# Editing a minibinder against a DinB-like protein

A binder at this site had to cover a largely nonpolar helical surface while accommodating the charged side chains along its edges. The target was a DinB-like domain-containing protein from Planctomycetota, and the binder was a helical protein of 68 residues. Every complex described here was modeled, so the outcomes are predictions rather than measurements.

Target sequence: MSDLLADLTHEYRRHKDLADKSLAGLSDEAFFASPGEAVNPPAIIVKHLAGNFHSRWTDFLTTDGEKPTRDRDAEFQITTADTRPHLMADWEAAWTVLFVTLSVLTEADMGKTVPIRGEAHTVRQALLRGLTHTVYHIGQILYAARILNAQGDWLTIKPGASRESRPGYFKKPT

Starting binder: SDEELVQEVLDLQDEIARLTGGKADVVRQFREMRKYLKTADVARSQKRTLKRLLKLARRRAAEQAAAQ

Modelled complex:
């Protein structure tokens, strides 16, 4: 019999898999590139989600979901410390915190109350809020990655030259 | 040392996987994290946070295993 914790774990994992596959397809340049004016690059979205996860899920049942050590504004800036390996390591650490948290929760915990910036949430409410926020940002990653990959292809093939650089669809040399 | 902290994290992950019967989601995430613990610059404070969380998770996994 499926329960809410199992369903949440499945949905979080499914969306992480989608994000990871999409991110893996980006060059380092694309990972840090804005897909459009005033649009966050994938690196920023990764940084923001990781910061959110560390804040929400670390010591989830016993502390506020907005940790005093969190600098949310810094999550939307890339510094020299924010290399791709560093950001992806932090991403994996954040997801580890989430999945471990889900693995130790029980149905008895669902009605307990946890604060987020002092506002009372049930555990159930906090987990659903976290899932929808995560899915929203992963949708942004997926969409941005498609744009950036198309822009990369365009920049390496001049407009009108793609017919010249493409052999026939079914003609491949041996 | 940093090497000792990483080893403690890895040992806790192994114990939790055993106590939970190797739940696929937990095992997968531990495998992904291990790639970065050994090859990426994961902050020492993050390793300490992971250790503390994993100690709690080990305790709860042991309690659940004992209760059936």
């Amino acid at each position: 019999m499926s329960d809410l914790l199992a369903d949440l774990t499945h949905e979080y994992r499914r969306h992480k898999d989608l994000a990871d596959k999409s991110l893996a397809g980006l060059s380092d340049e694309a990972f840090f590139a804005s897909p459009g004016e005033a649009v966050n690059p994938p690196a920023i979205i990764v940084k923001h989600l990781a910061g959110n996860f560390h804040s929400r899920w670390t010591d989830f049942l016993t502390t506020d979901g907005e940790k005093p050590t969190r600098d949310r504004d810094a999550e939307f800036q890339i510094t020299t410390a924010d290399t791709r390996p560093h950001l992806m390591a932090d991403w994996e650490a954040a997801w580890t915190v989430l999945f471990v948290t889900l693995s130790v929760l029980t149905e008895a915990d669902m009605g307990k109350t946890v604060p987020i910036r002092g506002e009372a949430h049930t555990v159930r409410q906090a987990l659903l809020r976290g899932l929808t926020h995560t899915v929203y940002h992963i949708g942004q990653i997926l969409y941005a990655a498609r744009i950036l990959n198309a822009q990369g292809d365009w920049l390496t093939i001049k407009p009108g030259a793609s017919r010249e650089s493409r052999p026939g669809y079914f003609k491949k040399p041996t | 040392s940093d090497e000792e902290l990483v080893q403690e994290v890895l040992d806790l992950q192994d114990e939790i996987a055993r106590l939970t019967g190797g739940k696929a989601d937990v095992v997968r995430q531990f495998r992904e994290m291990r790639k970065y613990l050994k090859t990426a610059d994961v902050a020492r404070s993050q390793k300490r946070t992971l250790k503390r969380l994993l100690k709690l998770a080990r305790r709860r996994a042991a309690e659940q295993a004992a209760a059936q």

Each round made one edit to the best design so far and was compared with that design.

## Round 1: leucine 54 to tyrosine

Changing leucine 54 to tyrosine, in the binder's third helix, was expected to reduce affinity. Leucine had packed against the target's Val100, whereas tyrosine lay against Thr96. The binder's Phe30 also lost Val100, suggesting that the larger ring disturbed the nonpolar packing there. Leucine stayed.

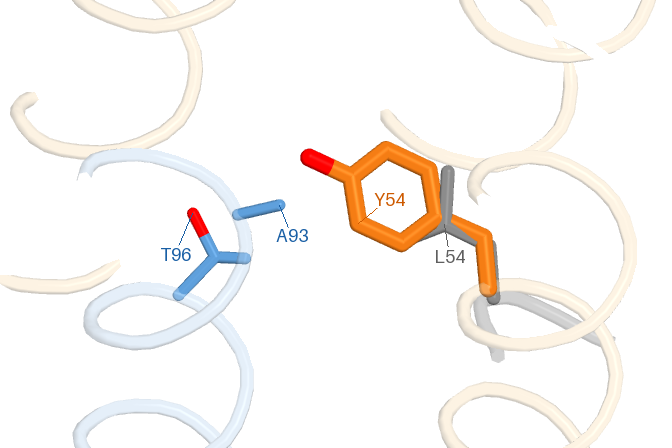
Leucine 54 to tyrosine near target Ala93 and Thr96, with the old binder overlaid on the new pose (old side chain gray, new orange, target residues blue). Each close-up shows one of several predicted models, with close polar atoms joined by dashes; some don't hold up in repeat predictions, and the text doesn't count them.

## Round 2: glutamine 29 to tryptophan

With glutamine 29 changed to tryptophan in the second helix, the binder was predicted to bind more tightly. Glutamine had hydrogen-bonded to the target's Arg13, Glu92 and Thr96. Tryptophan gave up those bonds, kept the packing against Trp95, Thr96 and Phe99, and also lay against Arg13. Its broad ring probably suited this partly aromatic surface better than a small amide. The edit was carried forward.

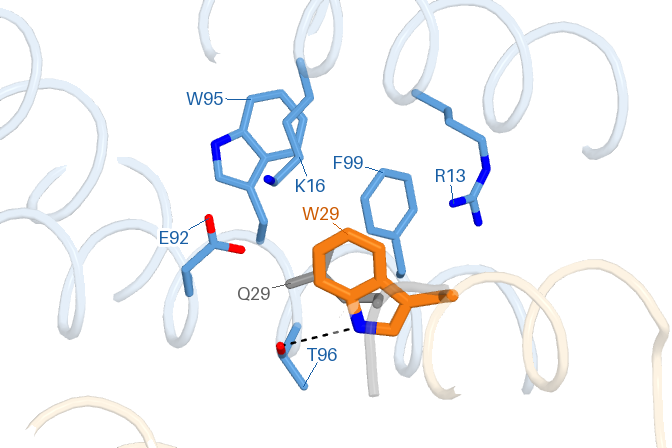
Glutamine 29 to tryptophan among target Arg13, Lys16, Glu92, Trp95, Thr96 and Phe99.

## Round 3: glutamine 46 to glutamate

The edit of glutamine 46 to glutamate, in the third helix, ranked far lower and was dropped. Glutamine had hydrogen-bonded to the target's Thr96 and the backbone of Glu92, but the variant could not be placed reliably. Glutamate cannot donate a hydrogen bond, and its charge may have been repelled by Glu92.

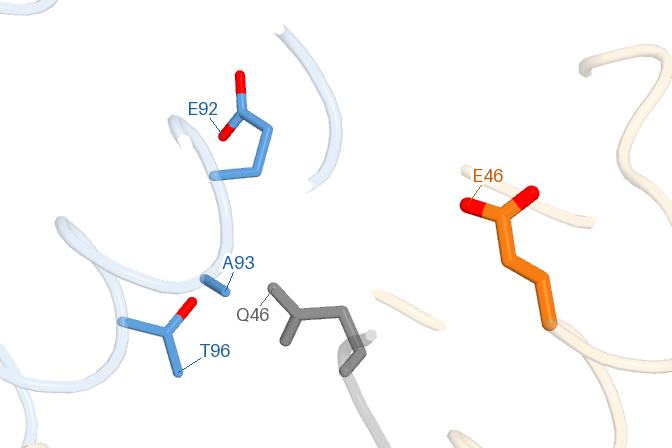
Glutamine 46 to glutamate beside target Glu92, Ala93 and Thr96, with the variant overlaid on the earlier pose.

## Round 4: isoleucine 16 to tyrosine

A large loss of affinity was predicted for isoleucine 16 to tyrosine, in the first helix. Isoleucine had rested on the target's Val100; with tyrosine, no dependable binding arrangement emerged. The ring may have been too bulky for that space, and isoleucine was retained.

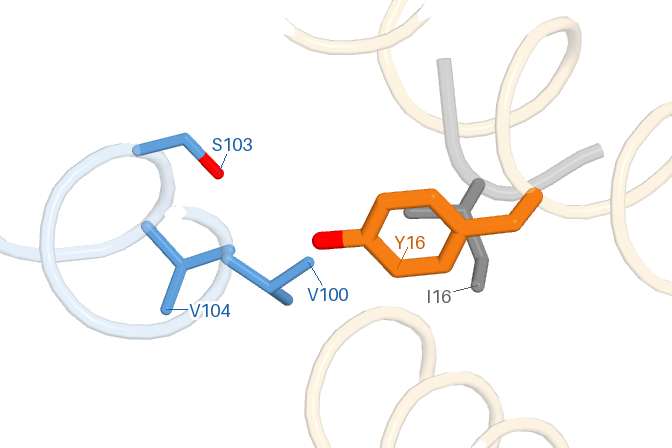
Isoleucine 16 to tyrosine near target Val100, Ser103 and Val104.

## Round 5: arginine 60 to isoleucine

Changing arginine 60 to isoleucine, late in the third helix, was expected to reduce affinity sharply. Arginine had packed on the target's Val104, hydrogen-bonded to its backbone and formed a salt bridge with Asp109, despite the nearby positive charge of Lys112. Isoleucine can make neither polar interaction, which may explain why the variant's position on the target was uncertain. Arginine remained.

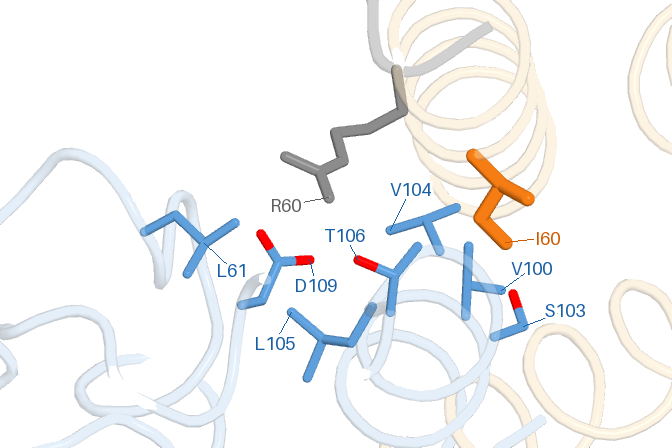
Arginine 60 to isoleucine near target Val104 and Asp109, with the variant overlaid on the earlier pose.

## Round 6: leucine 56 to arginine

One helical turn earlier, leucine 56 to arginine ranked far lower. Leucine had covered the target's Val104, and the variant yielded no trustworthy complex. Putting a charge against this nonpolar surface was probably costly, since it would have to shed water. The edit was discarded.

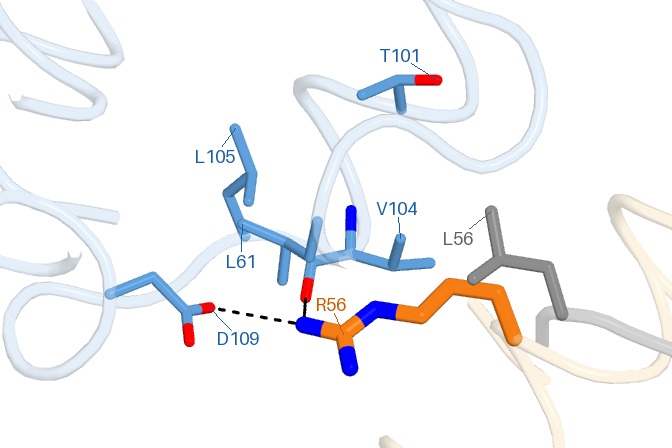
Leucine 56 to arginine near target Leu61, Thr101, Val104, Leu105 and Asp109.

## Round 7: glutamine 46 to tyrosine

Changing glutamine 46 to tyrosine was expected to enhance affinity. Glutamine's hydrogen bonds to the target's Glu92 backbone and Thr96 gave way to packing on Ala93, whose small side chain plausibly left room for a ring. Elsewhere, the binder's Asp25 gained a salt bridge with the target's Arg13, so a small readjustment may have contributed. Tyr46 joined Trp29 in the best design so far.

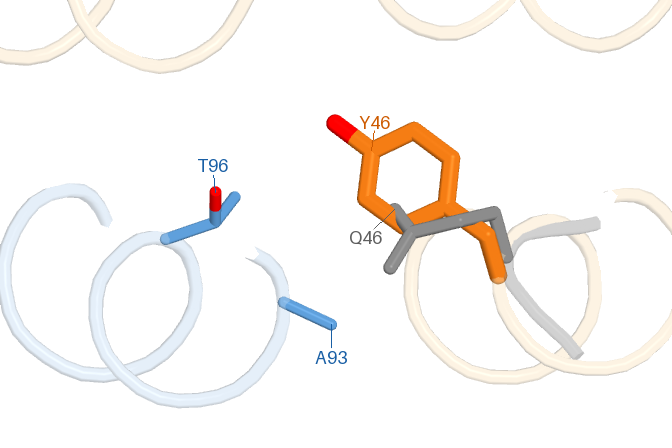
Glutamine 46 to tyrosine beside target Ala93 and Thr96, with the old binder overlaid on the new pose.

## Round 8: leucine 53 to isoleucine

The variant with leucine 53 changed to isoleucine, midway along the third helix, was predicted to bind much more weakly. Both side chains packed on the target's Thr96, Val97 and Val100, so the contacts did not explain the loss. Isoleucine branches closer to the backbone and may have fitted the helix or the surface less well. Leucine was kept.

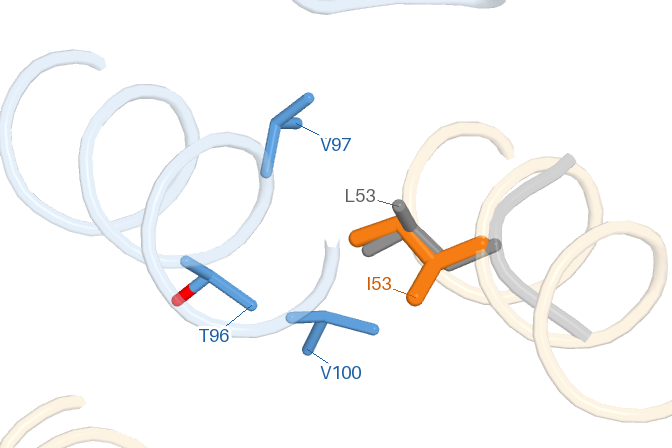
Leucine 53 to isoleucine against target Thr96, Val97 and Val100.

## Round 9: alanine 57 to glutamate

Alanine 57 to glutamate, also in the third helix, ranked far lower and was set aside. Alanine had only grazed the target's Val104. The variant adopted a different pose, with glutamate against the target's Leu128, suggesting that the original arrangement could not accommodate a longer, charged side chain.

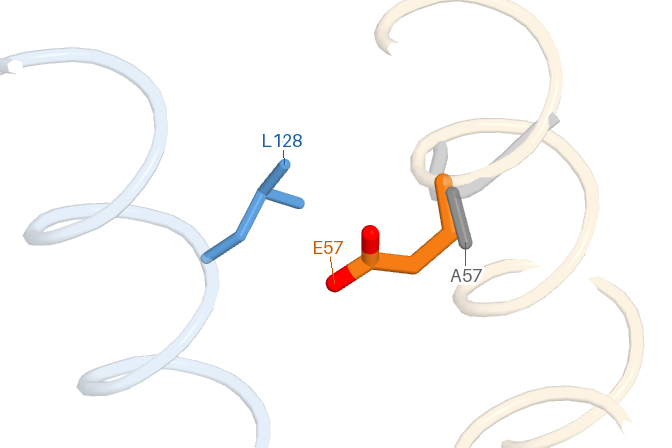
Alanine 57 to glutamate with target Leu128, the old binder overlaid on the new pose.

## Round 10: arginine 60 to methionine

Weaker binding was predicted for arginine 60 to methionine. Methionine preserved the packing on the target's Val104 but lost the backbone hydrogen bond and the salt bridge to Asp109. It fared less badly than isoleucine had, perhaps because its flexible chain resembles arginine's stem. Both results pointed to a role for the charged tip, and arginine stayed.

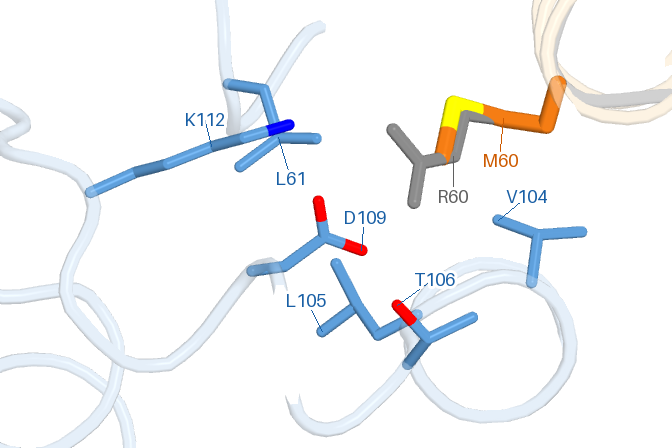
Arginine 60 to methionine near target Val104, Asp109 and Lys112.

## Round 11: tyrosine 36 to histidine

Changing tyrosine 36 to histidine, in the second helix, ranked higher. Either ring packed on the target's Met88, Ala89 and Glu92, so the direct contacts offered no explanation. However, the binder's Met33 shifted from the target's Ala89 to Ala93 and Thr96, and its Tyr46 gained a hydrogen bond to the Ala89 backbone. The smaller ring may have let these neighbors settle better. His36 was carried forward.

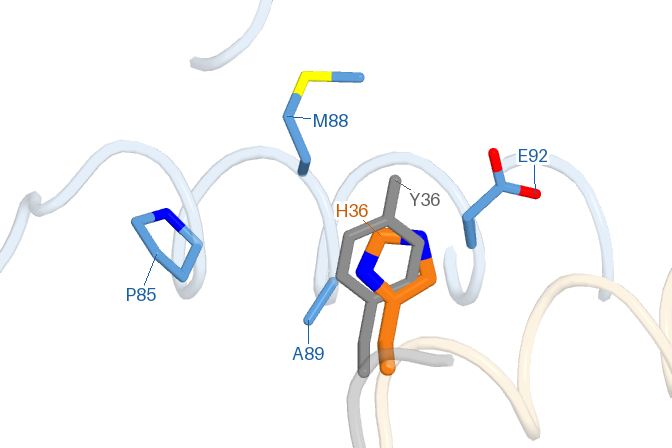
Tyrosine 36 to histidine beside target Pro85, Met88, Ala89 and Glu92.

## Round 12: threonine 49 to isoleucine

Predicted affinity was essentially unchanged by threonine 49 to isoleucine, in the third helix. Both residues only brushed the target's His54, Ala93 and Val97, so the added nonpolar surface apparently found little to cover. The edit was not adopted.

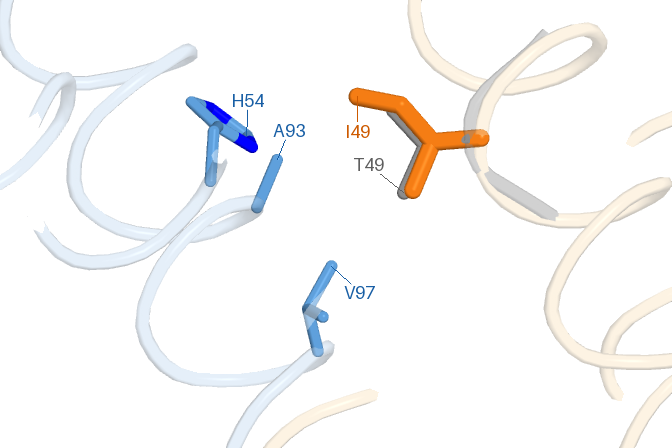
Threonine 49 to isoleucine near target His54, Ala93 and Val97.

## Round 13: threonine 20 to isoleucine

In the first helix, threonine 20 to isoleucine was expected to reduce affinity. Neither residue made more than glancing contact with the target's Ser103 and Val104. The cost may have been indirect, since the binder's Met33 lost the target's Thr96 and its Tyr46 lost the hydrogen bond to Ala89. Threonine remained.

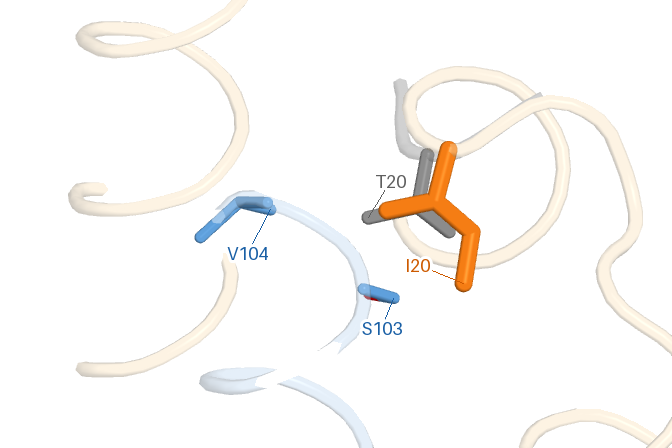
Threonine 20 to isoleucine near target Ser103 and Val104.

## Round 14: valine 26 to tyrosine

With valine 26 changed to tyrosine in the second helix, the design was predicted to bind far more weakly. Valine had packed on the target's Val100, while tyrosine reached Ser103 and hydrogen-bonded to it. Meanwhile, the binder's Phe30 lost both Thr96 and Val100 on the target. The new bond apparently could not repay the lost packing, and valine was kept.

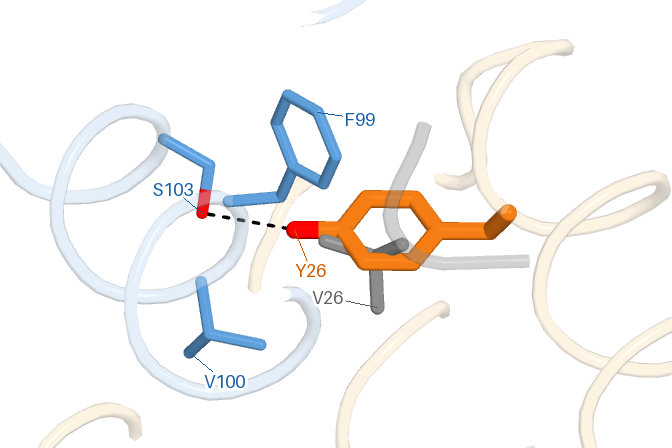
Valine 26 to tyrosine near target Phe99, Val100 and Ser103.

## Round 15: alanine 57 to valine

Alanine 57 to valine ranked about level with the best design so far. Alanine had no consistent target contact in that design, and valine only skimmed the target's Val100 and Val104. Unlike glutamate, a small nonpolar replacement seemed tolerable, but it offered no gain, so alanine stayed.

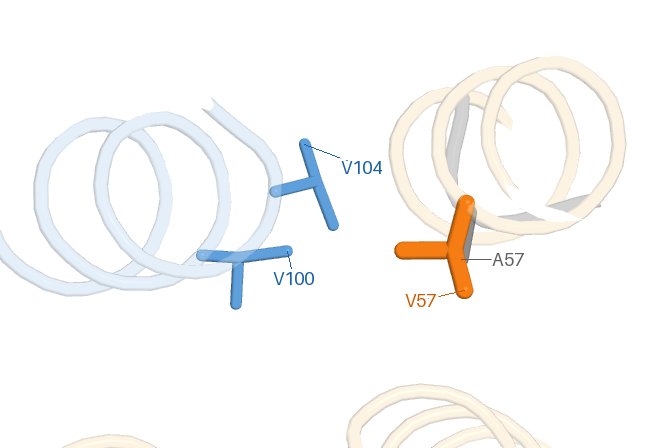
Alanine 57 to valine near target Val100 and Val104.

## Round 16: tyrosine 46 to glutamine

Reverting tyrosine 46 to glutamine was expected to reduce affinity greatly. Tyrosine had packed on the target's Ala89 and Ala93 and hydrogen-bonded to the Ala89 backbone, whereas glutamine now held no lasting contact. This supported the inference that the ring's reach and surface mattered here. Tyrosine was retained.

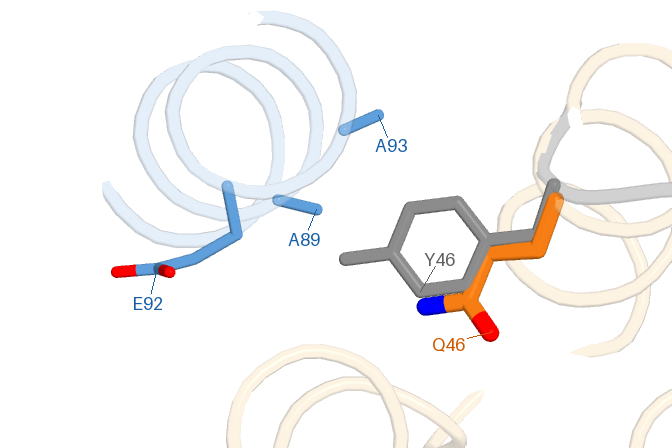
Tyrosine 46 to glutamine near target Ala89, Glu92 and Ala93.

## The final design

The best design overall came from round 11 and ranked far higher than the start, with a confidently modeled interface. It carried glutamine 29 to tryptophan, tyrosine 36 to histidine and glutamine 46 to tyrosine.

Final binder: SDEELVQEVLDLQDEIARLTGGKADVVRWFREMRKHLKTADVARSYKRTLKRLLKLARRRAAEQAAAQ

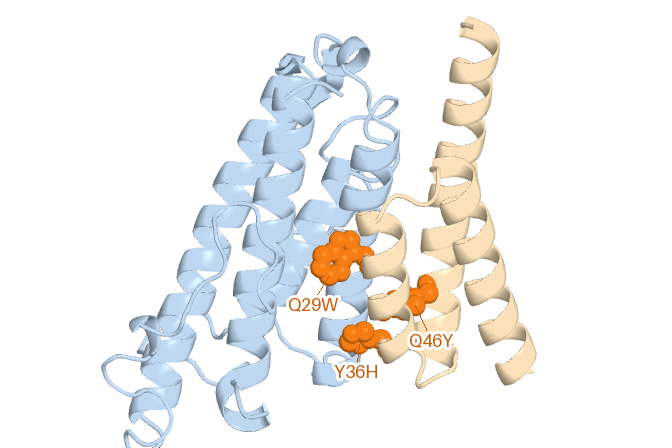
The final complex, with the target pale blue, the binder pale orange and the side chains that differ from the start as orange spheres.

## What this target wants from a binder

The predictions favored close nonpolar packing around the target's Val100, supplied by the binder's Ile16, Val26, Phe30 and Leu53, with Leu56 covering the target's Val104. Rings were favored on either side of this core: tryptophan at binder position 29, finally lying against the target's Lys16 and Phe99, and tyrosine at 46, over Ala89 and Ala93. At binder position 36, histidine was preferred to tyrosine.

Charges suited the edges, where they had partners. The predictions favored arginine at binder position 60, reaching the target's Asp109 and Val104 backbone. The binder's Asp25 and Arg28 also paired with the target's Arg13 and Asp17, respectively, although neither was edited.

The predictions argued against tyrosine at binder positions 16, 26 and 54, glutamate at 46 and 57, arginine at 56, and isoleucine at 20 and 53. Extra nonpolar bulk at 49 or 57 brought no predicted benefit.